Scientist: The target is a metazoan glutathione transferase: MAMKLAYWDIRGIAQPVRLLLEFTGTKYEEKFYSCGEAPDYDKSCWFNEKNKLGLAFPNLPYLEDGDTKVVQSNAILRYIARKNNLCGETEEEQTRVDILENQAMDFRNGFIQLCYGDFDKNKPCYCEKLPGSLKQFSDFLGDRKWFAGDKITFVDFIMYDLLDLHRMLHPECLDDYRNLRSFLDHFESLEKIVAYMKSNKYMKTPVNNKMAKWGNKKE

The starting design is an 89-residue minibinder: VNYDQELFDKLLKFFQEQMQAQGGGGNFPEKLKELTQRLQAIKKEALELQPKMNEEIKKKILAKLNDLLYSFFGDDDNISEKFQEIMSQ

Computed backbone of the complex, before any changes:
């Protein structure tokens, strides 16, 4: 039976989940919710359903796998990754996965705040601080192929999405970080990812929902 | 919705509660002050426009309230839901 991934009709925080599902060859269907136009940004399609789905903590995205229902994007990623041995094998790998899972969420939240807030006012400061953040991820990766070590894990899907988003925001931001650029190239060369990115299912944009100041347009 | 004193009292309480629930950051006092000032400005504008209130003006006020909401809280669907409940009363 196919899994069901439900989210807004945007890239958003669901993109690592889509990439992971495609990489693992997991059968899934997508349910899209659509936000209405300005100024209302009507979300009734989600609000009217959210408490009727049997979710412990109703939110988007959610995943259904038969009777199992998972919320929280990182929990969804771990759920899929456990079924595919993508959570790290050694104590060191698992520790690196845990660290990066949480650090990457902080990085994503800062990006979301930039995109939905006063973008034009805040972008200069964000981009001024960005090299410091990218250096930390570059140092954490080191000369490893994947962020946890020799084998890909679910946090690489998170990091791919985040680095791709920042490359879209500020195309030159990775110029000083050869290992991060190599990481992106390695990820984009994965057979299942190549096929997905060529398919009509792949959604590079819109990055964000209609009310965002950046990434809200389909391009 | 009527953009009256009662609505703006509810909105101020709501925004303050959501800001406090996010926990303190290094900028919490400044962020709370900015949020409060922007809401009071929208309130002042809305109350001054009461004599000529129409659907076009209501939409412009709503756009400003949504901009305020998303600027401070991002696309948090639970916060958005509570905001819409207030605006629907």

Where does it sit?

Colleague: Binder helices 3 and 4 and their connecting loop cover the target's loop around P39, its aromatics W8, F47 and Y116, and its lysines K43, K50 and K213. All structures and effects here are model predictions, untested by experiment.

Scientist: The first trial is G74Y+S80V+E81Q. Loop residue G74 grazes target Y116. On helix 4, S80 hydrogen-bonds to target K43, while E81 lies against target F47 and salt-bridges K50. What happens?

Colleague: Predicted affinity is about unchanged, so the start remains the current lead. Y74 meets target Q113, and V80 target F47. Q81 retains target F47 and hydrogen-bonds to K50, perhaps substituting for the salt bridge.

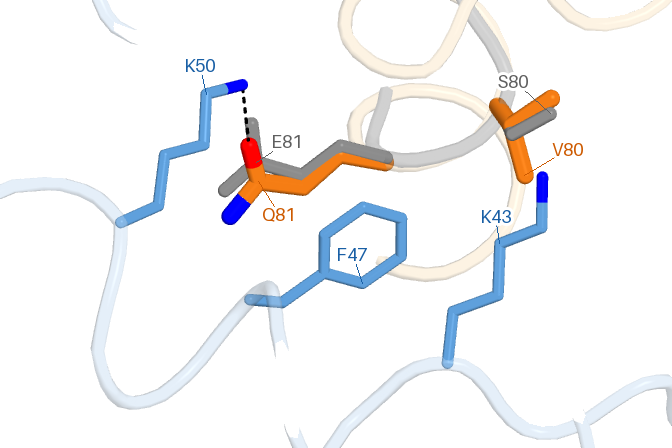
E81Q and S80V near target K43, F47 and K50, with old side chains gray, new ones orange and target residues blue. The close-ups each come from a single predicted structure, whose polar contacts are dashed; the description keeps to bonds found in a majority of the models.

Scientist: And D75Y+D77F? Both aspartates pair with target K43. D75, in the loop, also contacts target Y116 and N209; D77, on helix 4, hydrogen-bonds to target W8.

Colleague: The predicted effect is strongly negative, with no reliable placement of the binder. Losing both charges beside target K43 may be responsible.

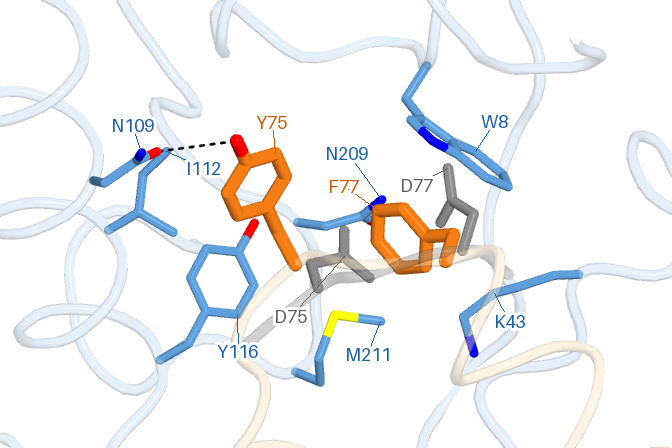
D77F and D75Y near target W8, K43, Y116 and N209.

Scientist: What about G74V+E81L, replacing the glycine near target Y116 and the glutamate paired with target K50?

Colleague: It is far less likely to bind, by the model. No dependable complex emerges. Leucine cannot bond to the lysine's charged tip, though valine might also strain the loop.

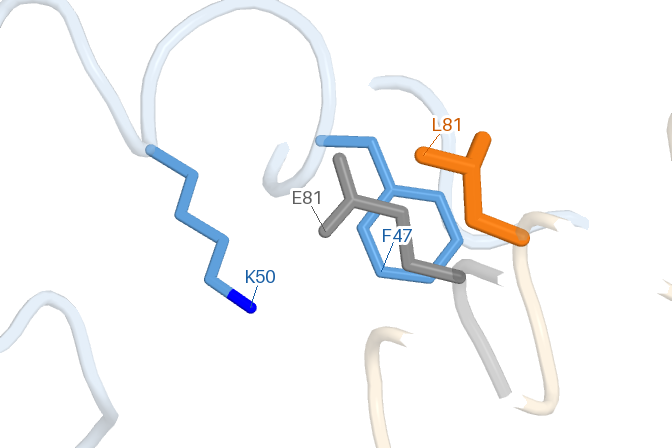
E81L beside target F47 and K50.

Scientist: D75F+N78I changes the loop aspartate paired with target K43, and a helix 4 asparagine hydrogen-bonded to target K50. The result?

Colleague: The predicted effect is neutral, and neither is kept. F75 nestles among target W8, Y116, N209 and M211, while I78 hardly reaches target K50. Added packing and new polar contacts elsewhere may offset the lost bonds.

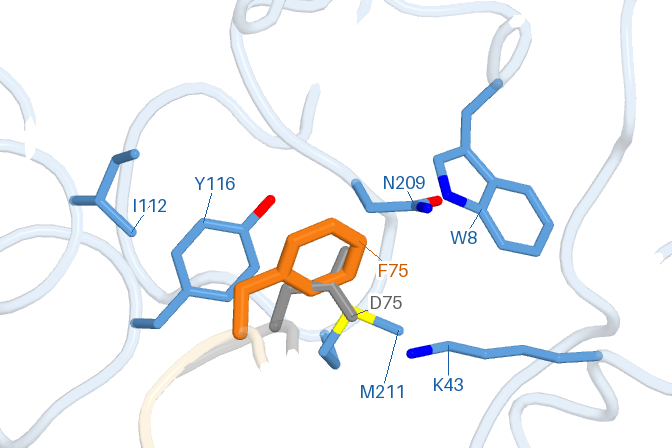
D75F among target W8, Y116, N209 and M211.

Scientist: In E34Y+N66L, E34 on helix 2 skims target K121, and N66 on helix 3 touches target Y41 and hydrogen-bonds to the P39 backbone. How does that fare?

Colleague: Computed binding hardly moves, so the start stays. Y34 remains peripheral. L66 rests on target D40, and binder K59 and L62 lose their contacts with that loop. The contacts don't explain why this costs so little.

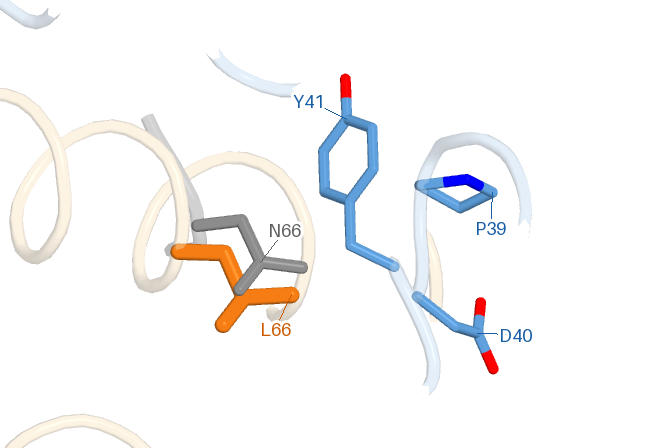
N66L beside target P39, D40 and Y41.

Scientist: Consider K64E+D67E+S80D. On helix 3, K64 has no lasting partner and D67 salt-bridges target K213. S80 hydrogen-bonds to target K43.

Colleague: This is predicted to strengthen binding and becomes the current lead. D80 salt-bridges target K43 and touches F47, E67 keeps its bridge, and E64 stays unengaged. More negative charge facing a lysine-rich site plausibly helps, but no mutation is isolated.

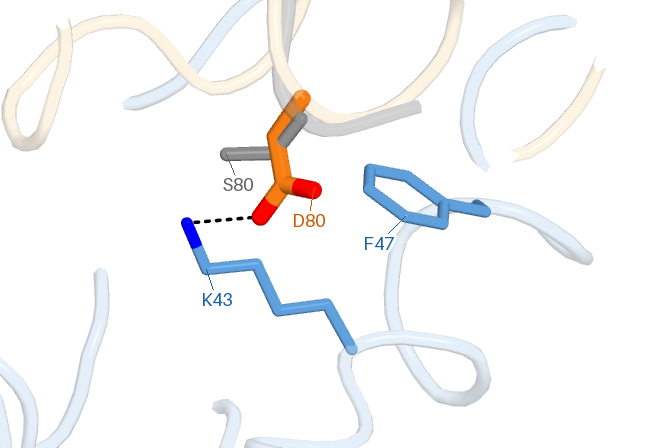
S80D beside target K43 and F47.

Scientist: From there, what does D75E+E81K do? D75 now only brushes target I112 and Y116, while E81 still pairs with target K50.

Colleague: Predicted affinity is much lower, and the binder's position is uncertain. Putting a lysine opposite target K50 probably turns attraction into repulsion.

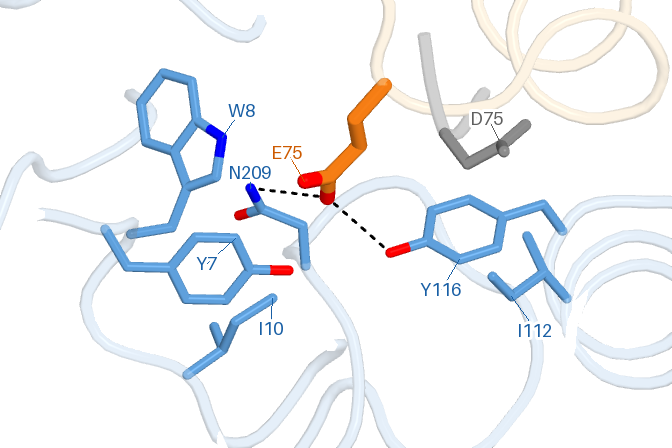
D75E near target W8, I112 and Y116.

Scientist: And F72N+N78H+E81L? F72 on helix 3 grazes target Q113; N78 and E81 both bond to target K50.

Colleague: It is computed to be very unfavorable, without a trustworthy bound structure. Changing both partners of target K50 is a likely cause, and removing F72 might also loosen the binder's fold.

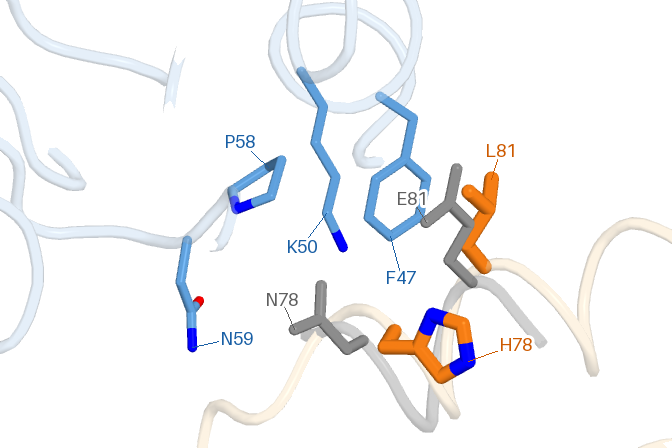
E81L and N78H near target F47 and K50.

Scientist: A63Y+D75P alters two light contacts: A63 on helix 3 with target P39, and D75 with target I112 and Y116. What follows?

Colleague: The predicted effect is positive, and both mutations join the current lead. Y63 lies against target P39, and P75 against target I112 and Y116. Both seem to cover nonpolar surface better, and proline may steady the loop, though their contributions can't be separated.

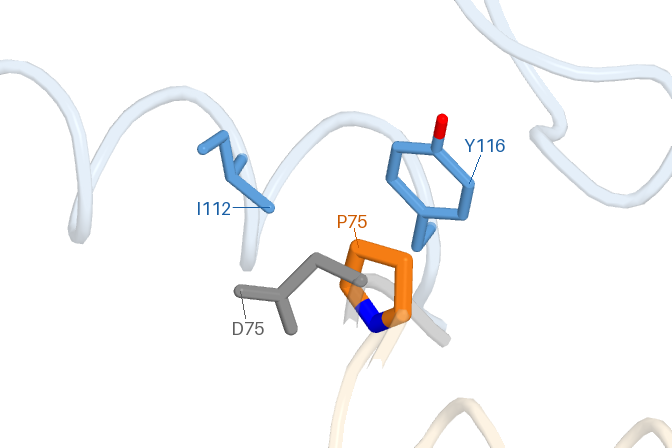
D75P beside target I112 and Y116.

Scientist: What of N78D+I79V on helix 4? N78 hydrogen-bonds to target K50, and I79 makes no regular target contact.

Colleague: Predicted affinity stays level, so the current lead stands. D78 salt-bridges target K50, and V79 remains off the interface. That lysine already pairs with binder E81, so another acid may add little.

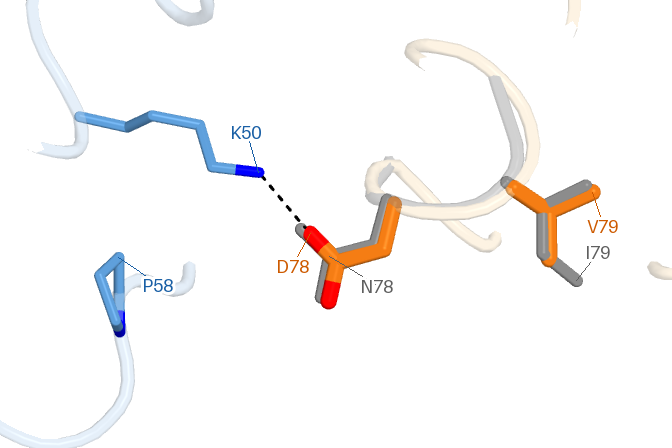
N78D and I79V with target K50 and P58.

Scientist: In E67H+I86L, E67 salt-bridges target K213, while I86 on helix 4 has no stable target partner. How does it compare?

Colleague: By the model, it is more likely to bind, and it becomes the current lead. H67 sits against target G117 and K213 and hydrogen-bonds to D118. Binder Y63 also reaches target A38. Histidine may suit this mixed-charge patch better than an acid, although L86, still out of contact, could act through the fold.

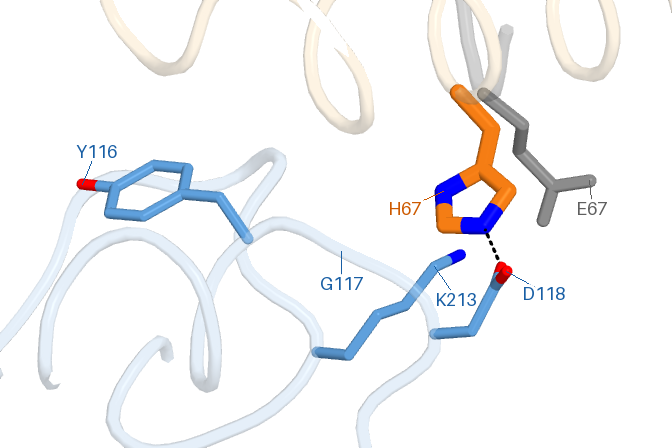
E67H near target G117, D118 and K213.

Scientist: H67W+E81L replaces that histidine and the glutamate on target F47 and K50. What is the effect?

Colleague: It is predicted to weaken binding greatly. W67 touches target D118 and K213 without the hydrogen bond, and L81 keeps only target F47. Binder R38 also loses a salt bridge to target D118. Packing apparently cannot replace these polar links.

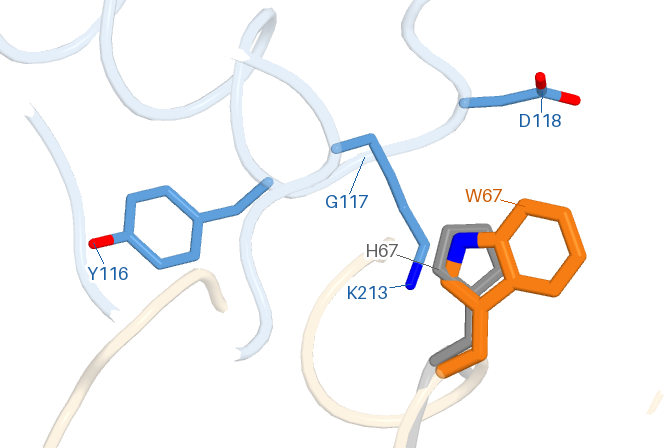
H67W near target G117, D118 and K213.

Scientist: And P75I+E81I, where P75 covers target I112 and Y116, and E81 pairs with target K50?

Colleague: Modelled affinity is far lower. I75 contacts target Y116 and M211, I81 loses target K50, and binder D77 leaves target W8. The missing lysine partner is again a suspect, alongside a rearranged loop.

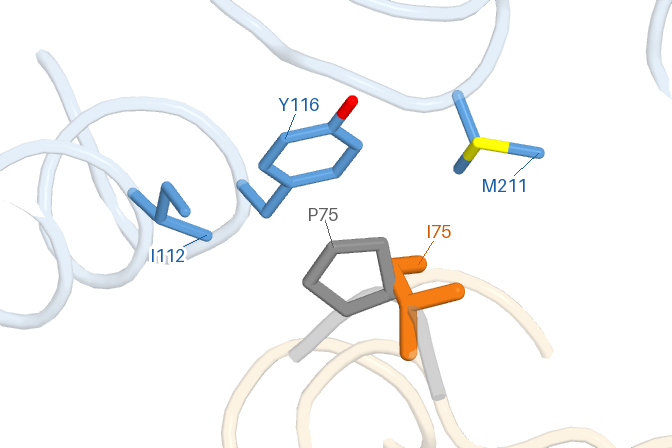
P75I near target I112, Y116 and M211.

Scientist: Take F28L+Q40F+L62K. Binder F28 and Q40 on helix 2 lack persistent target contacts; L62 on helix 3 rests on target P39 and D40.

Colleague: That is computed to be unfavorable. K62 gains a salt bridge to target D40 but leaves P39, and binder R38 loses its bridge to target D118. Those losses may outweigh the gain, or the helix 2 mutations, still off the interface, may disturb the fold.

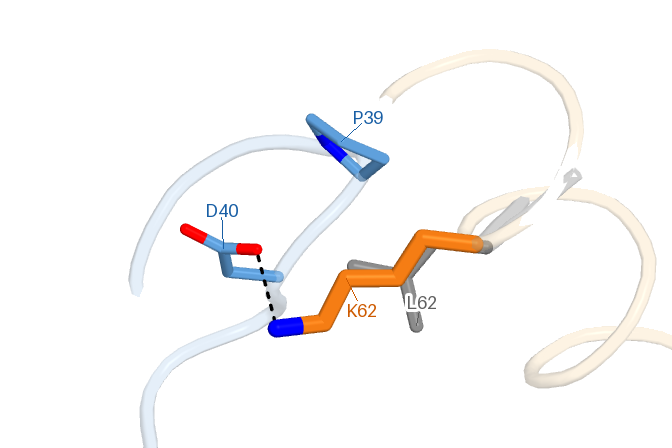
L62K beside target P39 and D40.

Scientist: What about Y70I+S71V+D77L? On helix 3, Y70 lies against target Y41 and M211, and S71 skims target Y116 through D118. D77 bonds to target W8 and K43.

Colleague: The predicted effect is sharply negative, leaving no credible arrangement to inspect. Leucine cannot make the aspartate's polar bonds, and losing the tyrosine ring may compound that.

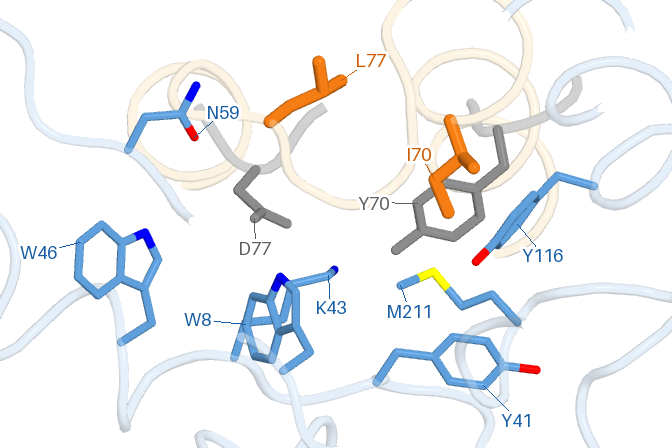
D77L and Y70I near target W8, Y41, K43 and M211.

Scientist: And Y63W+E81W? Y63 covers target A38 and P39 and hydrogen-bonds to K213; E81 holds target F47 and K50.

Colleague: Predicted affinity is lower. W63 touches target P39 and K213 without the hydrogen bond, and W81 touches target F47 and K50 without the salt bridge. Binder D77 also loses target W8 and K43. The large rings seem to preserve packing at the expense of polar bonds.

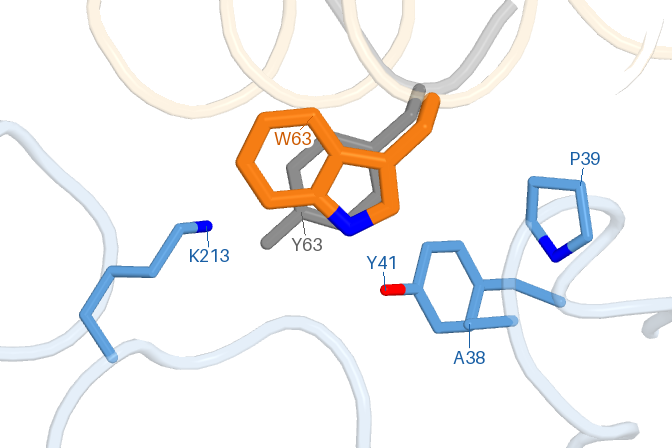
Y63W near target A38, P39 and K213.

Scientist: Which design comes out best overall?

Colleague: The one carrying A63Y+K64E+D67H+D75P+S80D+I86L, with far higher predicted affinity than the start and a confidently modelled interface: VNYDQELFDKLLKFFQEQMQAQGGGGNFPEKLKELTQRLQAIKKEALELQPKMNEEIKKKILYELNHLLYSFFGPDDNIDEKFQELMSQ

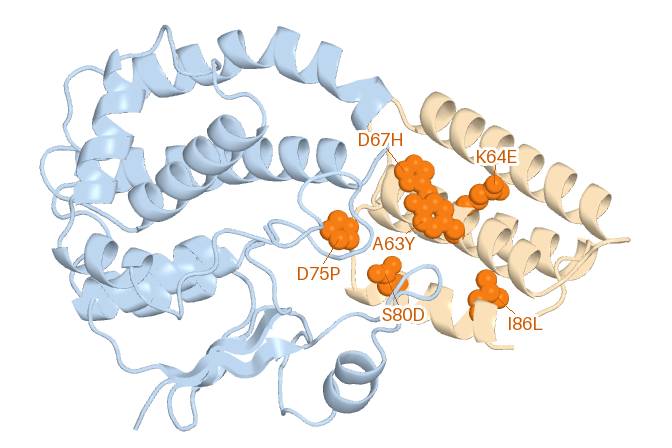
The final complex, with the target pale blue, the binder pale orange and side chains that differ from the start as orange spheres.

Scientist: So what does this target want from a binder?

Colleague: The predictions favor an acidic helix 4, with D77 and D80 facing target K43, D77 also bonding to target W8, and E81 facing target K50. Position 78 appears more tolerant. In the loop, they favor proline at 75 against target I112 and Y116. On helix 3, they favor L62 and Y63 over target P39, Y70 against target Y41 and M211, and a hydrogen-bonding histidine at 67 beside target D118.

They disfavor hydrophobic residues at 77 and hydrophobic or positive ones at 81, where glutamine, which still bonds to target K50, is tolerated. These preferences are inferred from combined mutations, but together they favor adding packing where contact is light while keeping polar partners for target K43 and K50.